The target is NblA, a small cyanobacterial protein involved in degrading the light-harvesting phycobilisome. Its binding site is mostly helical, with aromatic and aliphatic patches interspersed among polar and charged side chains.

Target sequence: MDQATKLTLEQEFSLRNFSDKVQEMSREQAQEFLVMQYKHMMIRETMFQNLLKQEWKLDMNFASL

Starting design, a 94-residue minibinder: PKYSKEEALDLLGEYILKRDKKKAAEALNEYLSSYENPVVKAQLAGDVSSVLNFAFGKGASDEQLERIAKKLKEILIKFDEMGYDKESNEIFNR

The two are predicted to dock like this:
């Protein structure tokens, strides 16, 4: 039940490597990187949600064309 | 590189149609092997895995899997053409 909040050893290692990299960043670099990741998150969400909607919801191709 | 990006995408499609999630994940990792940003790699791997888990759980037909495989390949190509990894890497490795 706690597996959703528990990282594997590989995930812990990856997190440490990422943390080390972030600590080397300037404030400006870290802010820029964070904004870019937020942009990428929105793009991914749109594209993969559209795929699922097309396959398992109604065809979205034209409510009002 | 072990496979070209095109070869890796073809393998991904093949294993999706065979419903072999493990081999599909391996092909995807090969496609993403040139990506340097660990956040991008993890996000794309997770998104594709989630789509496949959902499709297999719904009992998708062979025709549906063929469409899903085609769309997944198009999405991955689009992200590569956008410079999705490069945008982050230029900041991440500055």
């Amino acid at each position: 039940m706690d597996q959703a909040t528990k990282l594997t050893l590989e995930q812990e290692f990856s997190l440490r490597n990422f943390s080390d990299k972030v600590q080397e960043m300037s404030r400006e670099q870290a802010q820029e990187f964070l904004v870019m990741q937020y942009k990428h998150m929105m793009i991914r969400e749109t594209m993969f949600q559209n795929l699922l909607k097309q396959e398992w919801k109604l065809d979205m191709n034209f409510a009002s064309l | 590189p072990k496979y070209s990006k095109e070869e890796a995408l073809d393998l991904l499609g093949e294993y999706i149609l065979k419903r072999d999630k493990k081999k599909a994940a391996e092909a995807l990792n090969e496609y993403l092997s040139s990506y340097e940003n660990p956040v991008v790699k993890a996000q794309l791997a997770g998104d594709v895995s989630s789509v496949l888990n959902f499709a297999f759980g719904k009992g998708a037909s062979d025709e549906q899997l063929e469409r899903i495989a085609k769309k997944l390949k198009e999405i991955l190509i689009k992200f590569d053409e956008m410079g999705y990894d490069k945008e982050s890497n230029e900041i991440f490795n500055r």

Nothing here has been measured; structures and effects on binding alike are a model's predictions. Each variant makes one substitution in the incumbent, the best binder so far.

## Tyrosine at 43

Gln43, in the binder's third helix, rests against target Arg44 and hydrogen-bonds to it. What happens with tyrosine in place of Gln43?

Result: Computed binding is essentially unchanged, and glutamine stays. The ring touches target Met41 and Arg44 but loses the hydrogen bond, perhaps an even trade.

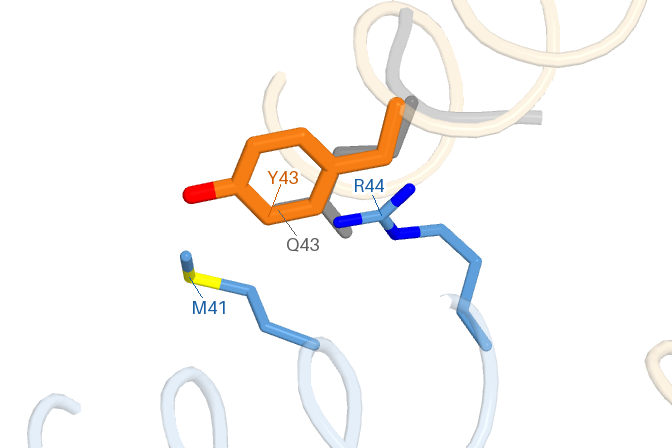
Tyrosine (orange) in place of Gln43 (gray), with target Met41 and Arg44 in blue. The close-ups each come from a single predicted structure, whose polar contacts are dashed; the text follows the consensus of the predictions, so the two can differ.

## Phenylalanine at 87

Glu87, in the binder's fifth helix, touches target Met36, forms a salt bridge with Lys39 and hydrogen-bonds to His40. How does phenylalanine in its place fare?

Result: The variant ranks about level and is set aside. The ring meets target Phe33 instead, and that aromatic contact may offset the lost polar ones.

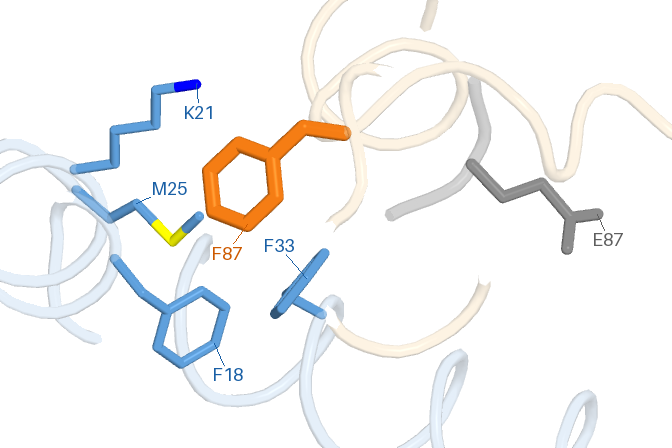
Phenylalanine in place of Glu87, the old binder overlaid on the new pose, with target Phe18, Lys21, Met25 and Phe33.

## Methionine at 58

Lys58, in the binder's third helix, leans on target Trp56. What does methionine in place of Lys58 do?

Result: Predicted affinity holds steady, so lysine remains. Methionine only grazes the tryptophan, suggesting that close contact from this position contributes little.

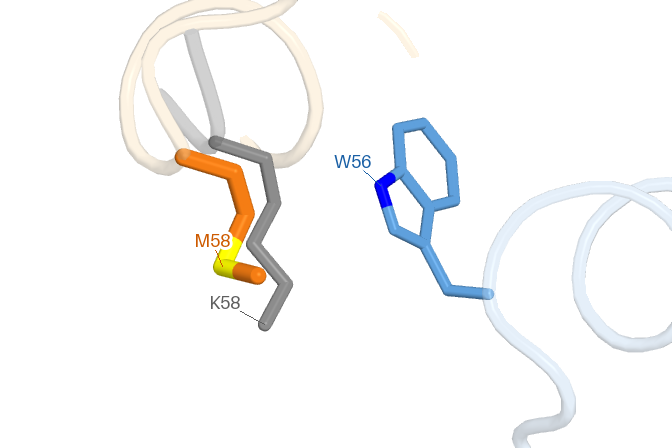
Methionine in place of Lys58, with target Trp56.

## Aspartate at 37

The binder's loop residue Asn37 touches target Phe33. What follows from aspartate in its place, similar in shape but negatively charged?

Result: The ranking hardly moves, and asparagine is retained. Aspartate keeps the contact and hydrogen-bonds to target Gln37, a gain that may merely repay the cost of shedding water.

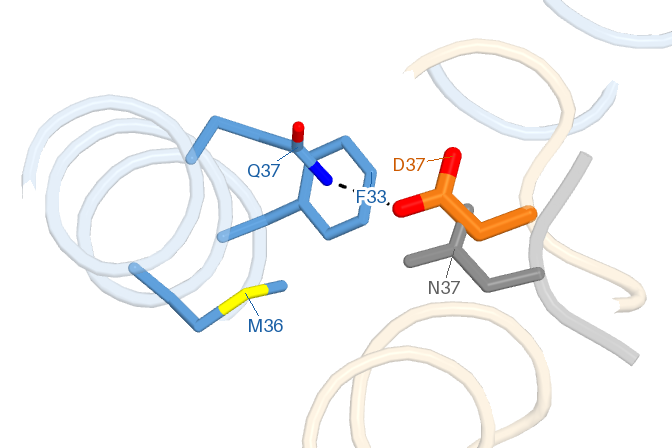
Aspartate in place of Asn37, with target Phe33, Met36 and Gln37.

## Histidine at 75

Ile75, in the binder's fourth helix, sits against target Met47, Phe48 and Leu51. How does this hydrophobic patch receive histidine in place of Ile75?

Result: Computed binding stays about the same, and the incumbent stands. Histidine reaches the same residues, so covering the patch may matter more here than being strictly nonpolar.

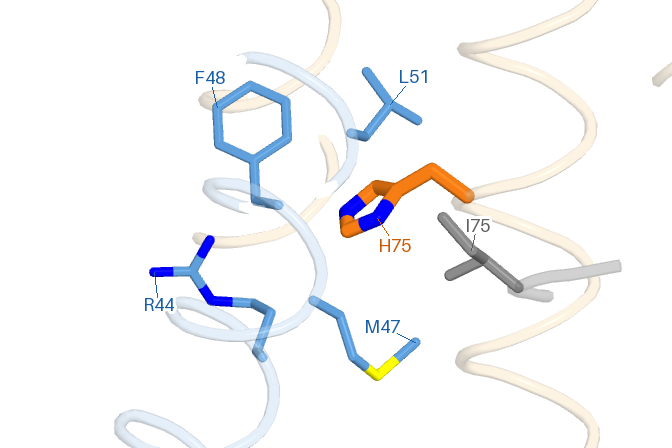
Histidine in place of Ile75, with target Arg44, Met47, Phe48 and Leu51.

## Leucine at 79

One turn along, binder Phe79 contacts target Ile43, Arg44 and Met47. What should we expect from the smaller leucine in its place?

Result: Predicted affinity is much as before, and phenylalanine stays. Leucine retains only the Met47 contact, which suggests that the ring's longer reach is dispensable.

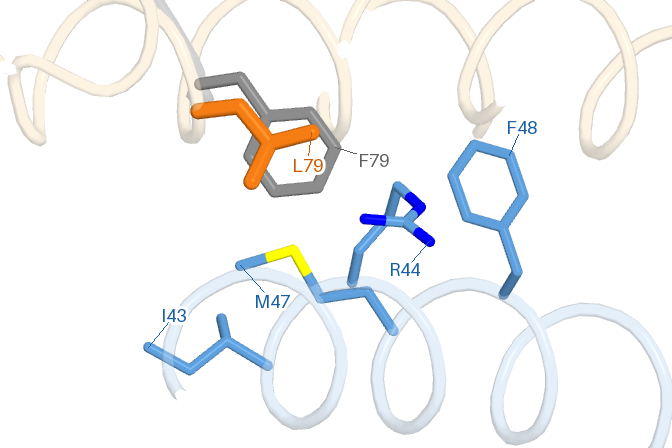
Leucine in place of Phe79, with target Ile43, Arg44, Met47 and Phe48.

## Tyrosine at 60

Ala60, in a binder loop, just brushes target Trp56. What comes of the much larger tyrosine in place of Ala60?

Result: It ranks alongside the incumbent and is not adopted. Tyrosine only skims target Glu55, Trp56 and Asp59, so its extra surface probably goes unused.

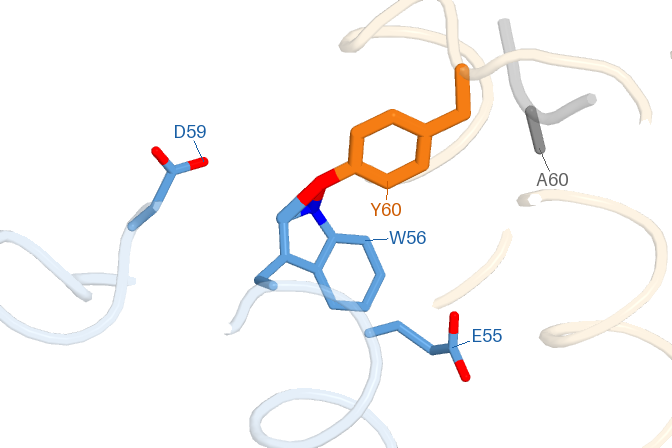
Tyrosine in place of Ala60, with target Glu55, Trp56 and Asp59.

## Alanine at 71

Lys71, in the binder's fourth helix, touches target Leu51, hydrogen-bonds to Gln54 and forms a salt bridge with Glu55. Where does alanine in its place rank?

Result: About level, leaving lysine in the design. Only the contact with target Leu51 survives. The lost polar links may be worth little because water competes for the same groups.

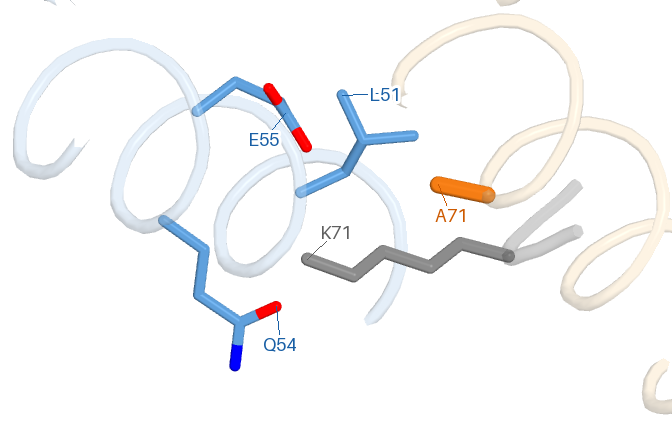
Alanine in place of Lys71, with target Leu51, Gln54 and Glu55.

## Phenylalanine at 84

Tyr84, in the binder's fifth helix, lies against target His40 and Arg44 and hydrogen-bonds to the His40 backbone. Phenylalanine in place of Tyr84 removes just the hydroxyl. What is the effect?

Result: Computed binding goes up, and this variant becomes the incumbent. The ring now touches target His40 and Ile43. Elsewhere, binder Ala60, Ile68 and Phe79 gain contacts with target Trp56, Leu51 and Phe48, respectively. Without a hydroxyl to accommodate, the surfaces may settle together more closely.

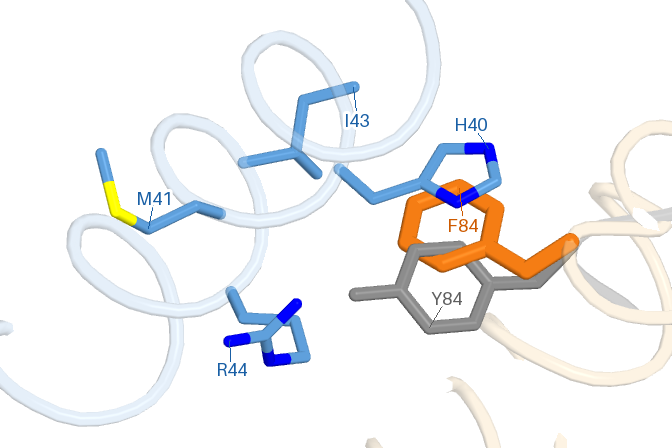
Phenylalanine in place of Tyr84, with target His40, Met41, Ile43 and Arg44.

## Isoleucine at 54

Phe54, in the binder's third helix, now meets target Leu52 and Trp56. How does isoleucine in place of Phe54 compare?

Result: There is no appreciable change in predicted affinity, and phenylalanine remains. Isoleucine keeps both partners, so a hydrophobic side chain seems sufficient even without a ring.

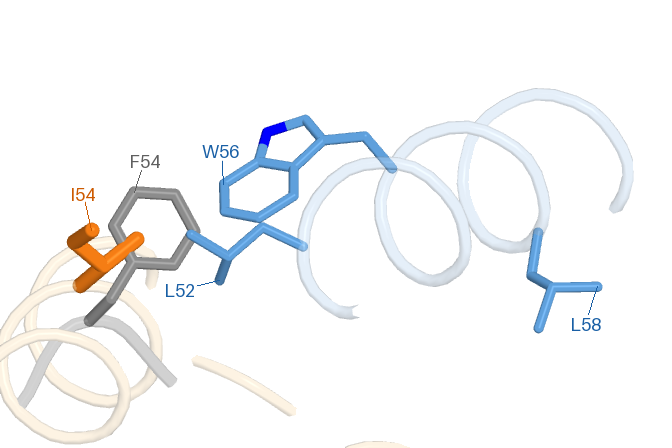
Isoleucine in place of Phe54, with target Leu52, Trp56 and Leu58.

## Valine at 55

Next door, binder Ala55 also touches target Trp56. What happens when valine in its place adds two methyl groups?

Result: The substitution is predicted to stabilize the complex and joins Phe84 in the incumbent. Valine contacts the same tryptophan, while binder Val48 and Ile68 lose touch with target Phe48 and Leu51, respectively. It may fill the space more snugly, though the contacts alone do not explain the gain.

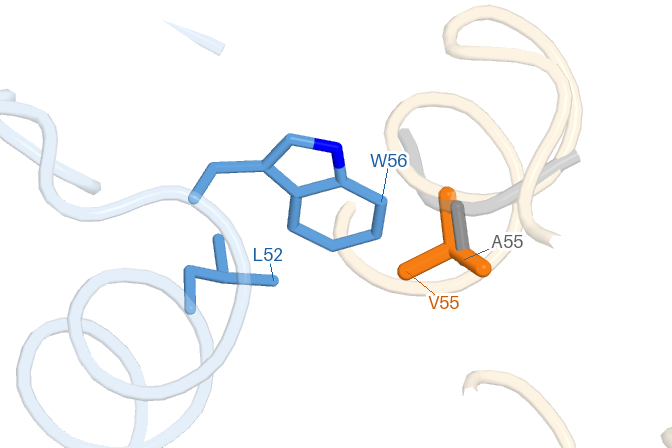
Valine in place of Ala55, with target Leu52 and Trp56.

## Glutamate at 91

Ile91, in the binder's fifth helix, nestles among target Gln29, Glu32, Phe33 and Met36, its backbone hydrogen-bonded to Gln29. What does glutamate in place of Ile91 bring?

Result: Predicted affinity is far lower, and isoleucine stays. Those contacts vanish, and the new carboxylate lies near target Glu32. Lost packing and repulsion between like charges probably both contribute.

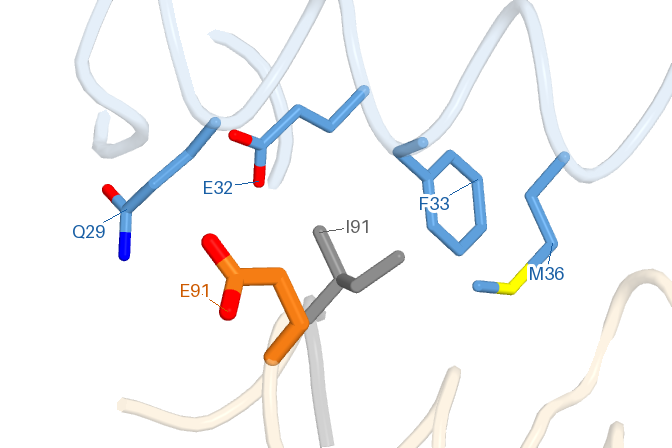
Glutamate in place of Ile91, with target Gln29, Glu32, Phe33 and Met36.

## Tyrosine at 84

Binder Phe84 rests on target His40 and Ile43. With Val55 now in the binder, how does tyrosine in place of Phe84 fare?

Result: The variant ranks lower, so phenylalanine is kept. Tyrosine hydrogen-bonds to target Arg44 and the His40 backbone, but both it and binder Met82 lose contact with target Ile43. Both comparisons at this position suggest that nonpolar packing outweighs the hydroxyl's bonds.

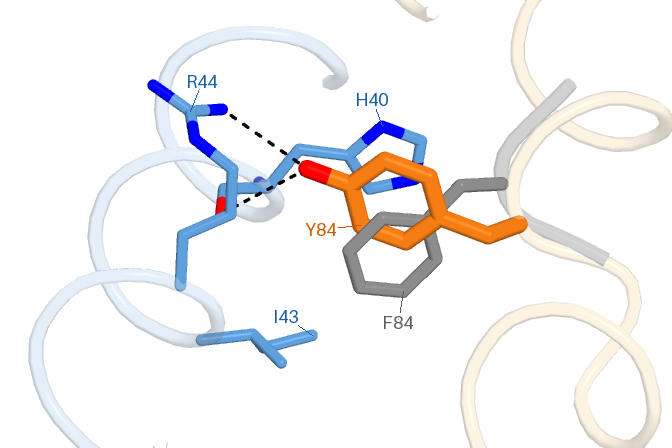
Tyrosine in place of Phe84, with target His40, Ile43 and Arg44.

## Phenylalanine at 60

Binder Ala60 now sits against target Trp56. What do we get with phenylalanine in its place?

Result: Computed binding goes down, and alanine remains. The ring still touches the tryptophan, while binder Leu72 loses target Phe48 and binder Val48 regains it. Tyrosine was neutral when this position scarcely reached the target, so bulk may be harder to fit now that it sits closer.

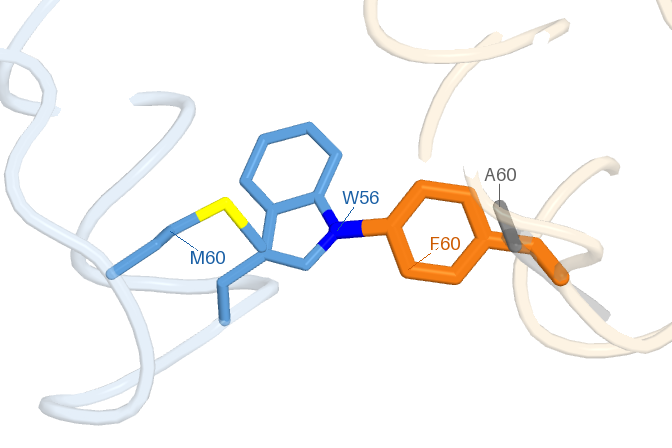
Phenylalanine in place of Ala60, with target Trp56 and Met60.

## Leucine at 51

Val51, in the binder's third helix, contacts target Phe48. What difference does leucine in place of Val51 make?

Result: Predicted affinity is higher, and leucine enters the incumbent. It reaches the target's Leu51 and Leu52 as well as Phe48, and binder Ile68 regains target Leu51, although binder Leu44 parts from target Arg44. The longer side chain probably covers this hydrophobic patch more fully.

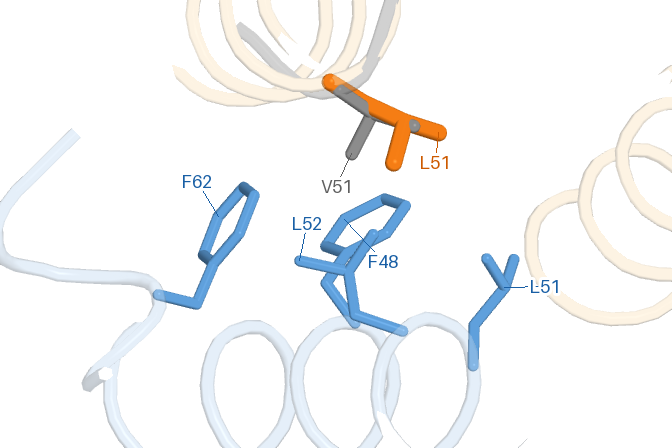
Leucine in place of binder Val51, with target Phe48, Leu51, Leu52 and Phe62.

## Phenylalanine at 88

Ser88, in the binder's fifth helix, hydrogen-bonds to target Gln37. How does the complex respond to phenylalanine in place of Ser88?

Result: The substitution is predicted to destabilize the complex and is dropped. The ring touches target Phe33, Met36 and Gln37, but the hydrogen bond disappears. Binder Asn37 and Val39 both lose target Phe33, and Val39 also loses target Gln37, suggesting that the ring crowds out its neighbours.

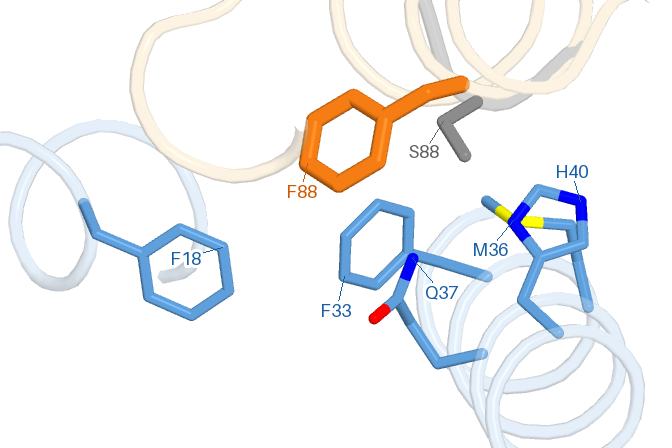
Phenylalanine in place of Ser88, with target Phe18, Phe33, Met36, Gln37 and His40.

## What does this target want?

The best design carries leucine in place of Val51, valine in place of Ala55 and phenylalanine in place of Tyr84. It ranks far higher than the starting design, and its interface is predicted with confidence.

Final sequence: PKYSKEEALDLLGEYILKRDKKKAAEALNEYLSSYENPVVKAQLAGDVSSLLNFVFGKGASDEQLERIAKKLKEILIKFDEMGFDKESNEIFNR

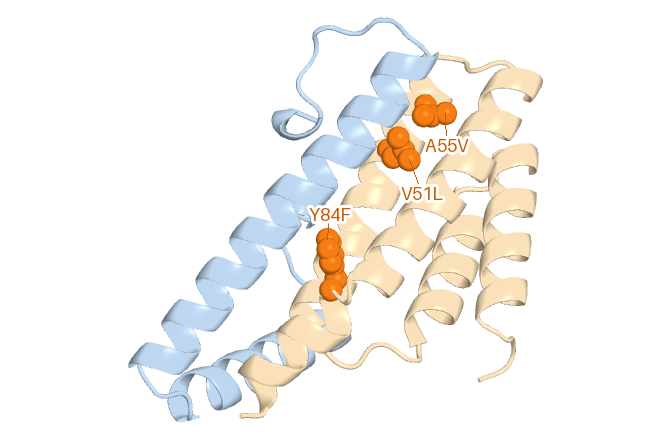
The final complex, with the target pale blue, the binder pale orange and the side chains that differ from the start as orange spheres.

The predictions favor modest adjustments to hydrophobic fit: leucine at binder position 51 against target Phe48, Leu51 and Leu52, valine at 55 against target Trp56, and phenylalanine at 84 against target His40 and Ile43. They also favor keeping hydrophobic isoleucine at 91, beside target Phe33 and Met36, and small residues at 60 and 88, where serine can hydrogen-bond to target Gln37.

Binder positions 54, 75 and 79 add packing but each tolerates the alternative tried, and the polar contacts at 43, 71 and 87 can be given up singly at little predicted cost. Binder Phe92 lies against target Phe18 and Phe33, while binder Asp47 and Arg94 form salt bridges with target Arg44 and Glu32, respectively, though no variant tests their importance.

The predictions disfavor a negative charge at 91 most strongly, and also a hydroxyl on the ring at 84 and bulky rings at 60 or 88 where the small residue already meets the target.